Student: The target is an RNA-binding S4 domain-containing protein from bacteria, and the binder is a nanobody.
Target sequence: MAKVFQLAREDIRLDALLKEAGIASSGGEAKHLIQSGQVRVDGAVELRRSTRLGPGMTVRVGPHELRLAGPPASPTP
Starting nanobody: QVQLQESGGGLVQPGGSLRLSCAASGTGASIKAAGWYRQAPGKERELVASIGGNGGTYYAESVEGRFTISRDNVKNTLYLQMNSLKPEDTAMYYCRDYTRDSWGQGTQVTVSS

The predicted pose of the binder on its target:
């Protein structure tokens, strides 16, 4: 059910997540979704577009559910 | 304002255990989604473990099976139980509250014989 979103770095802003996941096509659309109360982070409505998200958190927007995974293994040994 | 204070670091022999604590204080302080990071000398800071507001956890591959992140919502405290410690775990450990993007000052963990 939930799609795994692989973080490229240690965290991401909520508005950036919606854009990177293809849920919002622009920053303005992401802002609207967030500020109109359509986005839940770990089950609670989140109204702040700048909220930082890390691995282990879950984001839900309408039919979309994202589970954030940690960044891929970084450097070669 | 929310302030985070780590504690529980110290010097320990390989194979030993430590429990780090990160206490949140200030008006309205509440730890929800949070994580532990570490930075060894000469290396970039790295995420060690994190926990979401509903309890979902993540562990870096290098610590999985040895470290356990947990949270006490009554005490507003984040914990990192570190077992089977290795010299490679030597670093300054920082807690982070994702909701407020706040960081603690760090607590040193040194694993050496």
């Amino acid at each position: 059910m939930a799609k795994v979103f692989q973080l490229a770095r240690e965290d991401i802003r909520l508005d950036a997540l919606l854009k990177e996941a293809g849920i919002a096509s622009s920053g303005g659309e992401a802002k609207h979704l967030i500020q109109s109360g359509q986005v839940r982070v770990d089950g609670a409505v989140e109204l702040r577009r700048s909220t930082r998200l890390g691995p282990g958190m879950t984001v839900r927007v309408g039919p979309h559910e994202l589970r954030l995974a940690g960044p891929p293994a970084s450097p070669t040994p | 304002q929310v302030q985070l204070q780590e504690s529980g670091g110290g010097l320990v022999q390989p194979g030993g255990s430590l429990r780090l604590s990160c206490a949140a204080s200030g008006t309205g302080a509440s730890i929800k989604a949070a994580g532990w990071y570490r930075q060894a000398p000469g290396k970039e800071r790295e995420l060690v473990a994190s926990i979401g507001g509903n309890g979902g956890t993540y562990y870096a591959e290098s610590v999985e099976g040895r470290f356990t992140i947990s949270r006490d919502n009554v005490k507003n405290t984040l914990y990192l139980q570190m077992n089977s410690l290795k010299p490679e775990d030597t670093a300054m450990y920082y807690c982070r509250d994702y909701t407020r993007d706040s960081w603690g000052q760090g607590t040193q963990v040194t694993v050496s014989s």
How does the starting design sit?

Tutor: Its three variable loops, CDR1 to CDR3, cover a patch of target strands and loops. Both the structures and the outcomes here are computed, inferred from how a structure prediction model rates each interface; nothing is measured. Numbering simply runs along each chain. In CDR1, Ala33 rests on target Met57. In CDR2, the Ser50 side chain hydrogen-bonds to the backbone of Pro55, the Gly53 backbone bonds to Asp42, Asn54 lies on Asp42, and Tyr58 covers Pro55 and Gly70. In CDR3, Arg96 forms a salt bridge with Asp11, while Tyr98 lies over Arg52, Leu53 and Gly54. Two framework residues help: Tyr37 against Glu10 and Leu47 against Pro55. Some charges sit awkwardly: binder Arg100 is near target Arg48, and binder Asp101 is near target Asp11.

Student: First, Ala33Arg, in CDR1. What does the small residue's replacement do?

Tutor: The modelled interaction gets much stronger, so Arg33 joins the template. Alanine only touches Met57. Arginine keeps that contact, adds Val41, forms a salt bridge with Glu46, and hydrogen-bonds to Thr51 and to the backbone of Arg52. Binder Thr99 also gains a backbone hydrogen bond to Thr51. A likely reason is that a long, positive side chain can pair with acidic Glu46, which alanine cannot do.

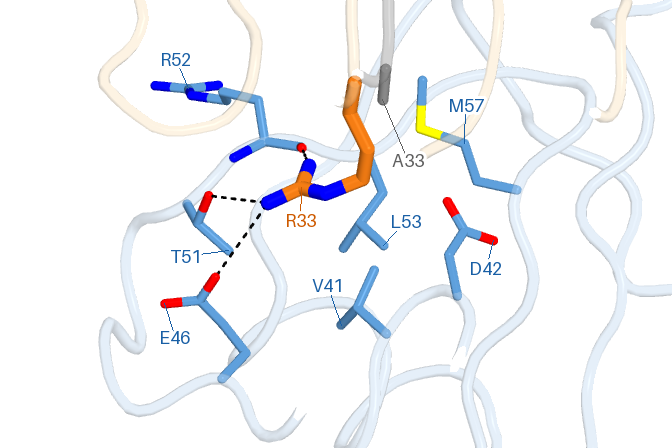
Ala33Arg, with the old side chain in gray, the new one in orange and target residues including Glu46, Thr51, Arg52 and Met57 in blue. Here and below, any dashes link polar atoms that lie close in one sampled model; the discussion ignores those that don't recur across predictions.

Student: Next, Arg33Lys/Gly53Asn. One substitution keeps the positive charge in CDR1; the other gives a CDR2 glycine a side chain.

Tutor: This mutant ranks far worse, and the template stays as it is. Lys33 keeps the salt bridge with Glu46 and the bond to Thr51, but loses arginine's bond to the Arg52 backbone. Asn53 trades the backbone bond to Asp42 for a side-chain bond to the backbone of Val41. Tyr98 also loses Leu53 and Gly54. Lysine's single charged amine may replace arginine's larger head group poorly, but the pair cannot tell us which substitution does the harm.

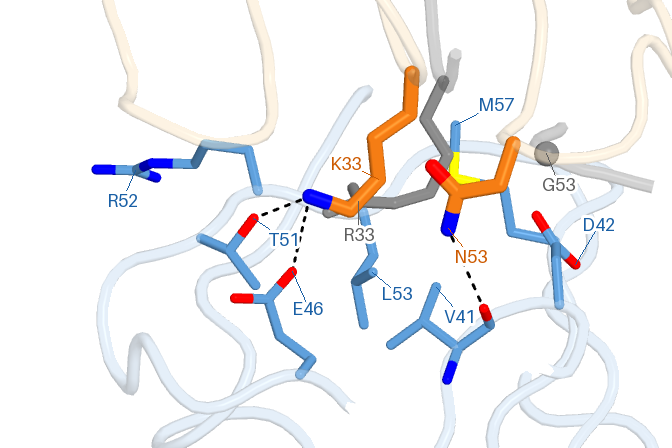
Arg33Lys/Gly53Asn, with target residues Val41, Asp42, Glu46, Thr51 and Arg52 among those drawn.

Student: Then Ser50Ile/Asp101Thr, at the start of CDR2 and near the end of CDR3?

Tutor: A large predicted loss, so neither is kept. Ser50 was bonded to the backbone of Pro55; Ile50 instead lies against Gly54 and Pro55. In the template, Asp101 pairs with Arg52 through a salt bridge, and Thr101 makes only slight contact there. Losing a negative charge beside a positive one is a plausible cause, though the isoleucine may share the blame.

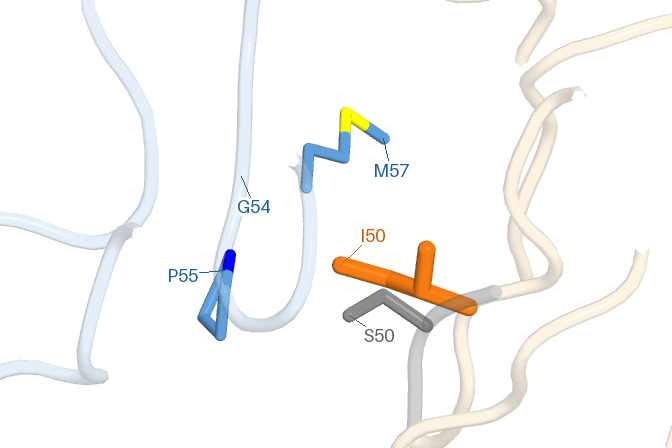
Ser50Ile, with target residues Gly54, Pro55 and Met57.

Student: What about Gly52Asn/Tyr98Met, a side chain added in CDR2 and an aromatic removed from CDR3?

Tutor: The modelled interface deteriorates, so Gly52 and Tyr98 remain. The contacts are mixed. Asn52 gains packing on Asp42 and Met57 and a bond to the backbone of target Gly56. Met98 keeps the backbone bonds to Thr51 and Arg52 and most of the packing, but misses Gly54. Elsewhere, Tyr37 swaps its packing on Glu10 for a bond to Asp11, Arg96 gains packing on Arg52, and Tyr58 loses Gly70. These changes don't clearly explain the result.

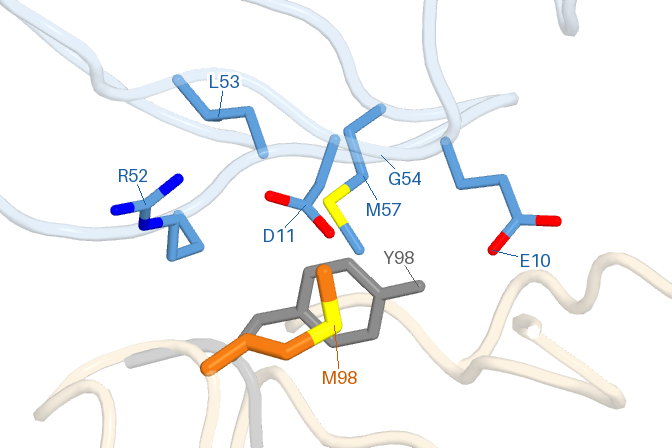
Tyr98Met, with target residues Arg52, Leu53, Gly54 and Met57 among those drawn.

Student: Tyr98Gly tests that CDR3 position alone. What happens?

Tutor: It is predicted to be severely damaging, and Tyr98 stays. The tyrosine covers Arg52, Leu53, Gly54 and Met57, while its backbone bonds to Thr51 and Arg52. With glycine, the model no longer settles on a trustworthy arrangement, so there are no new contacts to read. The simplest inference is that glycine has no side chain to cover that surface.

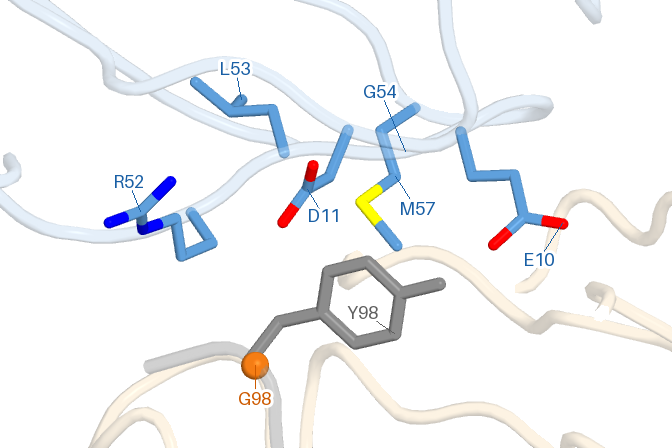
Tyr98Gly laid onto the earlier design's pose, with target residues Arg52, Leu53, Gly54 and Met57 among those drawn.

Student: Now Lys32Arg/Gly56Tyr. One keeps a positive charge in CDR1, the other puts an aromatic in CDR2.

Tutor: This mutant ranks better, and both substitutions enter the template. Lys32 had no steady contact; Arg32 comes lightly near Val41, Asp42 and Ala44. Binder residue 56 goes from grazing target Gly56 to lying on it as tyrosine. Ser50 loses its bond to Pro55 and Tyr98 its contact with Gly54, yet the net prediction still improves. The tyrosine's added surface may help, but the two effects are not separated.

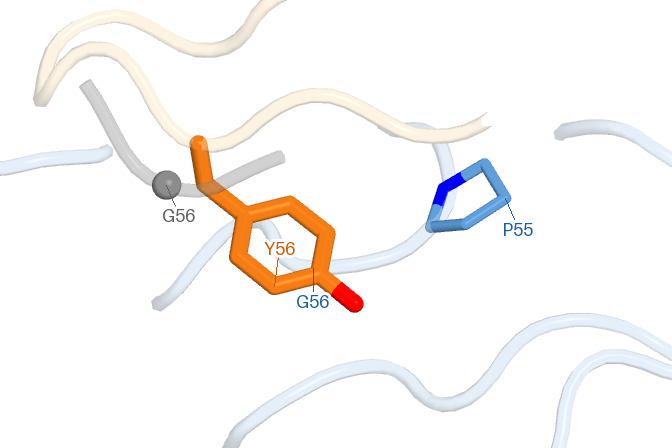
Gly56Tyr, with target residues Pro55 and Gly56.

Student: Tyr58Leu swaps a CDR2 aromatic for a smaller greasy residue. Is that tolerated?

Tutor: Not quite: the modelled interaction gets weaker, and Tyr58 stays. Tyrosine spans Pro55 and Gly70, whereas leucine reaches only Pro55. Nearby framework Leu47 also loses its backbone bond to Glu10 and its packing on Glu10 and Pro55. Leucine is hydrophobic enough for proline, so its smaller size is the likelier weakness.

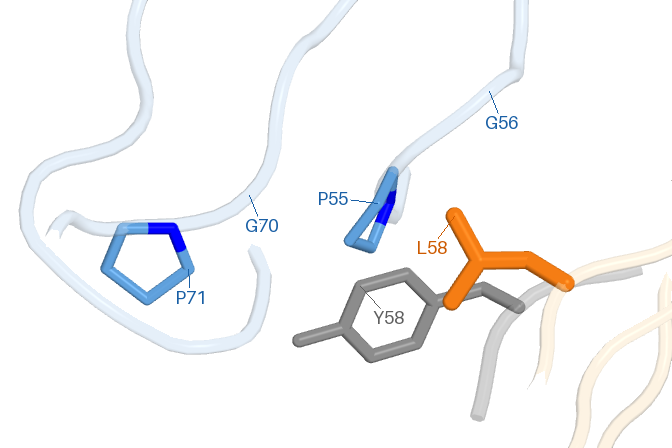
Tyr58Leu, with target residues Pro55, Gly56, Gly70 and Pro71.

Student: Arg33Gly/Gly52Glu removes a charge from CDR1 and adds an opposite one in CDR2. How does it fare?

Tutor: Far worse, so the template is unchanged. Arg33 was holding Glu46, Thr51 and the Arg52 backbone, and Gly52 was only skimming Asp42 and Met57. Neither replacement has a reliably modelled position. Charge offers a reason: Gly33 leaves Glu46 unpaired, and Glu52 brings a negative charge towards Asp42. How much each contributes is unknown.

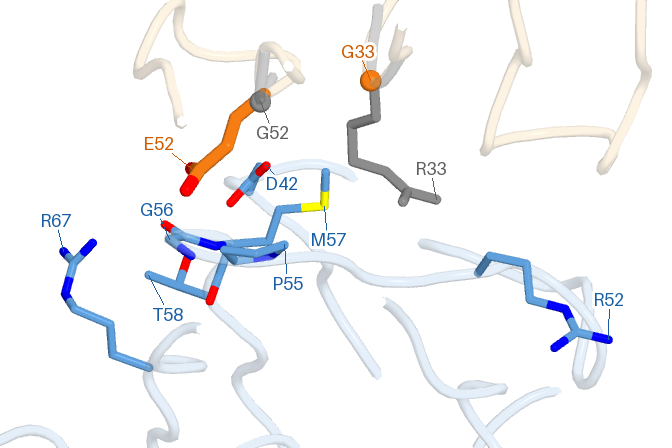
Arg33Gly/Gly52Glu laid onto the earlier design's pose, with target residues Asp42, Arg52 and Met57 among those drawn.

Student: Back to CDR3 with Tyr98Gln, which keeps a sizeable, polar side chain.

Tutor: Another large predicted loss, and tyrosine is retained. In the current template, Tyr98 packs on Arg52 and Met57 and makes backbone bonds to Thr51 and Arg52. The glutamine version has no dependable pose. Because glutamine has reasonable size, bulk alone doesn't seem to be enough; the aromatic ring probably matters.

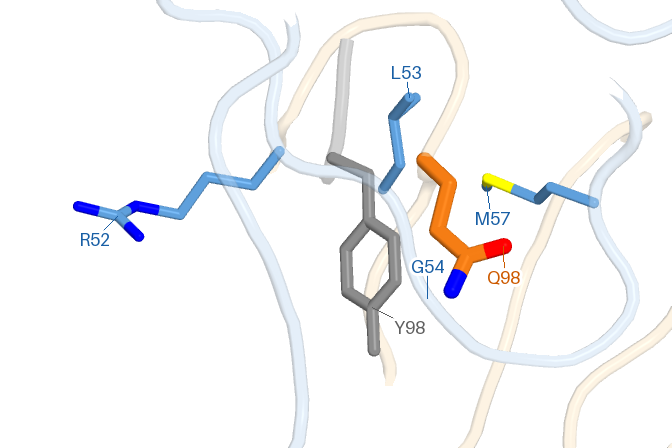
Tyr98Gln, with target residues Arg52, Leu53, Gly54 and Met57.

Student: Gly53Ser/Asn54Asp changes two CDR2 neighbours facing Asp42. What then?

Tutor: The modelled interface deteriorates badly, and neither is carried forward. Ser53 looks good on paper: it keeps the backbone bond to Asp42 and adds packing and another hydrogen bond there. Asp54, however, loses asparagine's packing on Asp42 and only grazes it and Arg67. Repulsion between two aspartates is a reasonable suspect, but the substitutions were made together.

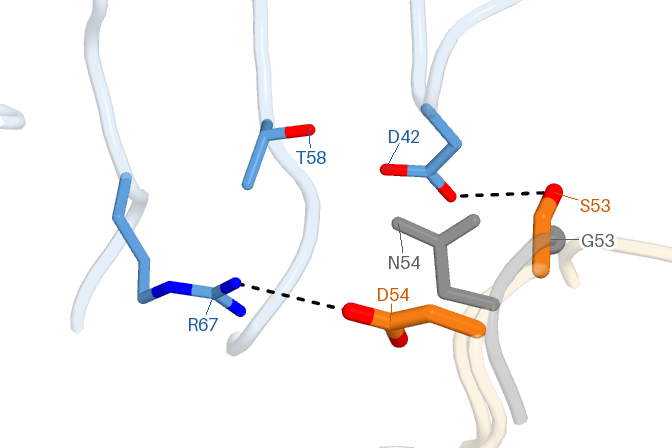
Gly53Ser/Asn54Asp, with target residues Asp42, Thr58 and Arg67.

Student: And Ile31Leu/Gly52Ser, a conservative swap in CDR1 and a small side chain in CDR2?

Tutor: The pair is predicted to be advantageous, and both become part of the template. Residue 31 has no steady target contact before or after. Ser52 now lies on Met57, where glycine only brushed past. Arg32 also firms up, bonding to the backbone of Val41 and packing on Asp42. Serine's small extra surface may help, though the leucine's share can't be isolated.

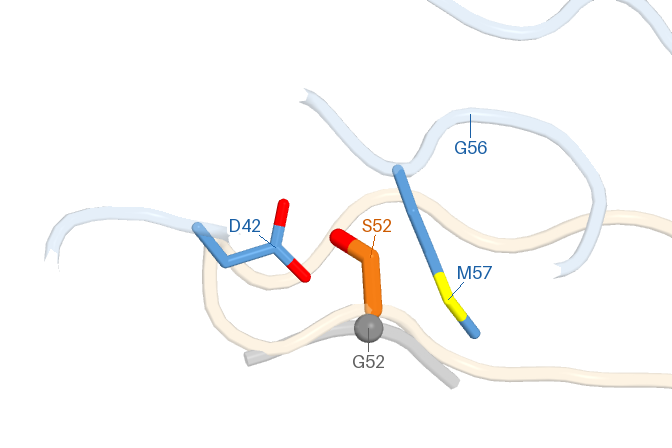
Gly52Ser, with target residues Asp42, Gly56 and Met57.

Student: Tyr56Trp/Thr99Trp puts larger aromatics in CDR2 and CDR3. Does more surface pay?

Tutor: Not here: the mutant ranks far worse, and Tyr56 and Thr99 remain. Trp56 leaves Pro55 and Gly56 for Arg67. Trp99 keeps the backbone bond to Thr51 and even gains a bond to Glu46 and packing on Arg48. Meanwhile, Arg32 loses its hold on Val41 and Asp42. Perhaps the extra bulk pushes established contacts aside, but the tryptophans can't be judged separately.

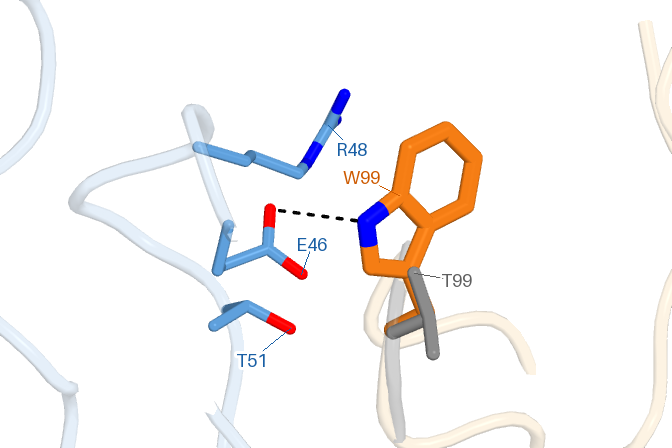
Thr99Trp, with target residues Glu46, Arg48 and Thr51.

Student: Arg32Asn/Ser52Gly shortens one side chain and removes another.

Tutor: A plain predicted loss, so Arg32 and Ser52 stay. Arg32 was bonding to the backbones of Val41 and Asp42 and packing on Asp42; Asn32 makes no steady contact. Gly52 returns to slight contact with Asp42 and Met57. Asparagine is shorter and uncharged, which may explain its lost grip beside Asp42, but reverting to glycine could contribute too.

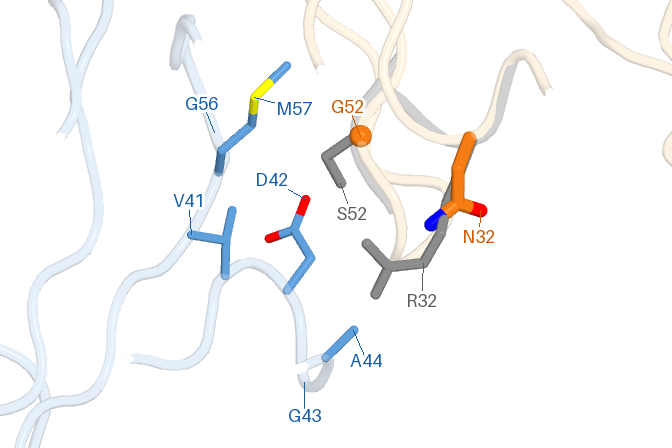
Arg32Asn/Ser52Gly, with target residues Val41, Asp42, Ala44 and Met57 among those drawn.

Student: Arg100 sits near the target's Arg48. Does Ile51Phe/Arg100Pro, in CDR2 and CDR3, relieve anything?

Tutor: The mutant ranks far worse, so the template holds. Pro100 does remove the like charge, but it has no steady contact of its own. Phe51 grazes Met57 just as Ile51 did. The visible losses lie elsewhere: Arg33's salt bridge with Glu46, and the backbone bonds from Tyr98 to Arg52 and from Thr99 to Thr51. Asn54 gains a bond to Thr58. Proline is rigid and may disturb CDR3, but the phenylalanine can't be cleared.

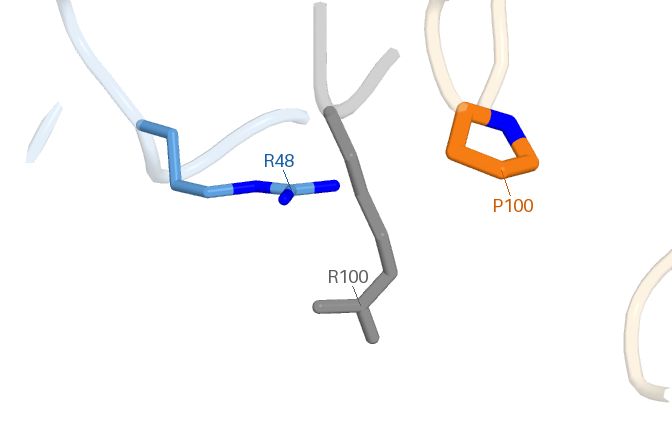
Arg100Pro, with target residue Arg48.

Student: Arg33Phe on its own replaces charge with an aromatic. Can the ring use Met57 instead?

Tutor: Apparently not: it is predicted to be highly damaging, and Arg33 stays. The arginine packs on Val41 and Met57, pairs with Glu46, and bonds to Thr51 and the Arg52 backbone. With phenylalanine, no pose is reliable enough to interpret. The ring could suit a greasy surface, but it can't offer Glu46 a positive charge.

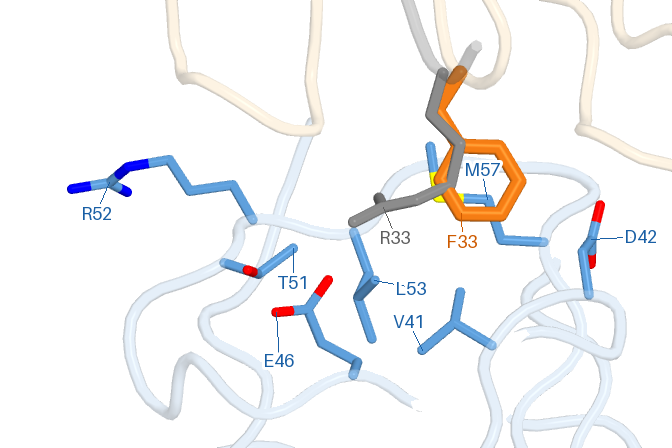
Arg33Phe, with target residues Val41, Glu46, Thr51, Arg52 and Met57 among those drawn.

Student: Arg96 in CDR3 touches both Asp11 and Arg52. What does the charge reversal Arg96Glu do?

Tutor: It weakens the modelled interaction greatly, and arginine is kept. Arg96 has a salt bridge with Asp11 and packs on Arg52 despite their like charges. Glu96 might have been expected to please Arg52, but the model gives it no confident placement. Setting a negative charge near Asp11 is the probable problem.

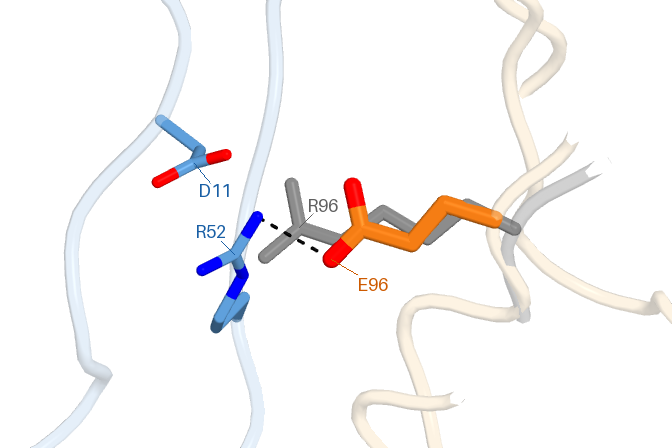
Arg96Glu, with target residues Asp11 and Arg52.

Student: Arg33Phe/Tyr58His revisits CDR1 and also alters the CDR2 aromatic.

Tutor: Again far worse, with nothing carried forward. Neither new residue has a trustworthy pose, so the contacts of Arg33, and those of Tyr58 with Pro55 and Gly70, have no readable replacement. Since Arg33Phe alone already brings a large loss, this mutant says little about histidine at 58.

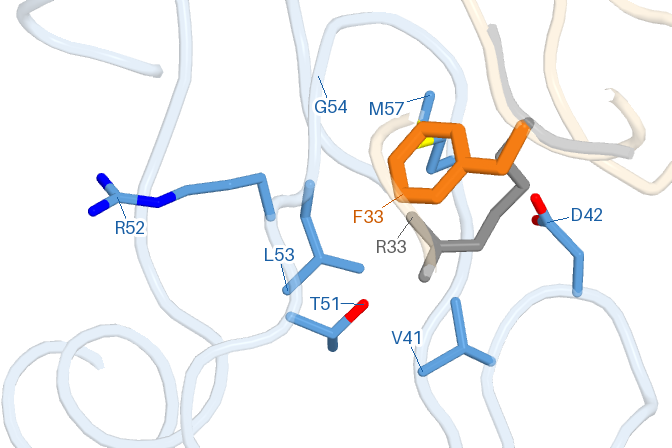
Arg33Phe laid onto the earlier design's pose, with target residues Val41, Asp42, Thr51, Arg52 and Met57 among those drawn.

Student: Arg96Asn removes the charge without reversing it. Is that gentler?

Tutor: It still brings a large predicted loss, and Arg96 remains. Asn96 packs on Arg52 and hydrogen-bonds to it, but the salt bridge with Asp11 is gone. Tyr37 picks up a bond to Asp11, while Asp101 loses its packing on Arg52. The neutral side chain can't replace the charge pairing with Asp11, which is probably what costs it.

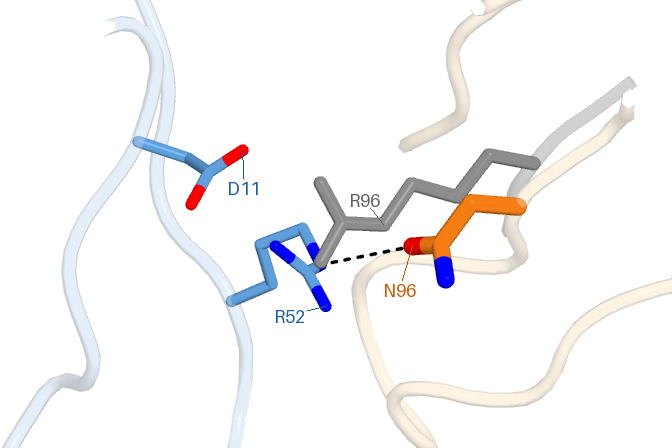
Arg96Asn, with target residues Asp11 and Arg52.

Student: And Ser50Asp/Tyr58Ile, both in CDR2 near Pro55?

Tutor: The mutant ranks far worse, leaving the template intact. Ser50 was only grazing Pro55, while Tyr58 covered Pro55 and Gly70. Neither replacement is confidently placed. Isoleucine is smaller than tyrosine and lacks its ring, and Asp50 adds a charge beside a nonpolar proline. Either could hurt; the pair doesn't say which.

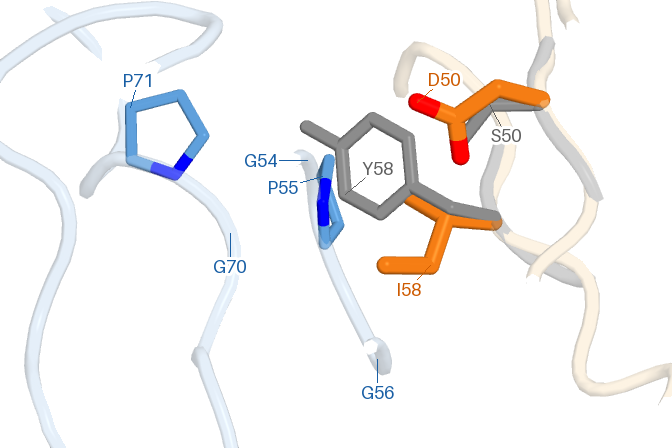
Ser50Asp/Tyr58Ile laid onto the earlier design's pose, with target residues Pro55 and Gly70 among those drawn.

Student: So which design comes out on top overall?

Tutor: The one carrying Ile31Leu, Lys32Arg, Ala33Arg, Gly52Ser and Gly56Tyr, which ranks far better than the start.
Final nanobody: QVQLQESGGGLVQPGGSLRLSCAASGTGASLRRAGWYRQAPGKERELVASISGNGYTYYAESVEGRFTISRDNVKNTLYLQMNSLKPEDTAMYYCRDYTRDSWGQGTQVTVSS

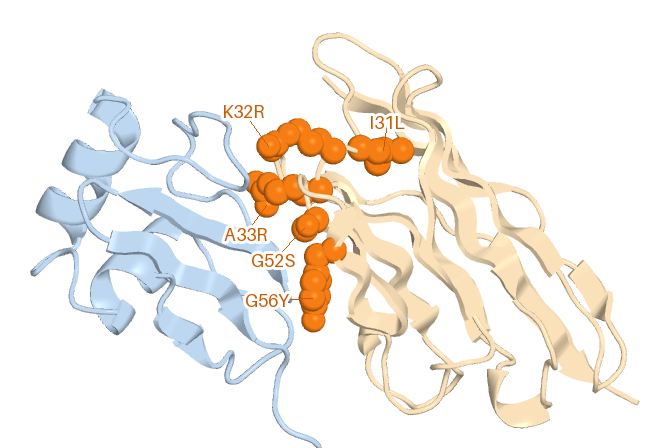
The whole final complex, with the target in pale blue, the binder in pale orange and the side chains that differ from the start as orange spheres.

Student: What does this target want from a binder, then?

Tutor: The predictions favor well-placed positive charge first. Position 33 wants arginine, to meet Glu46, Thr51 and the Arg52 backbone: phenylalanine alone fails badly, and the mutants containing lysine or glycine also fall far. Position 96 wants arginine for Asp11, since both glutamate and asparagine are heavily penalized. Arg32 appears useful beside Val41 and Asp42, though it was only ever changed alongside another residue.

Aromatic cover comes next. Tyr98 should stay: glycine and glutamine each cost a lot, and methionine sat in a weaker pair. Tyr58 suits Pro55 and Gly70 better than leucine does. Tyr56 arrived in a favorable pair, and the pair that enlarged it to tryptophan did poorly.

Around Asp42 and Met57, the model favors small or neutral residues: Ser52, Gly53 and Asn54. Avoid adding negative charge there, as both mutants that did so fell sharply, though each carried a second substitution. Asp101 looks worth keeping for its salt bridge with Arg52, with the same caution. Finally, a new contact is no guarantee: several mutants gained hydrogen bonds or packing and still ranked worse. Whether any of these designs really binds remains unknown.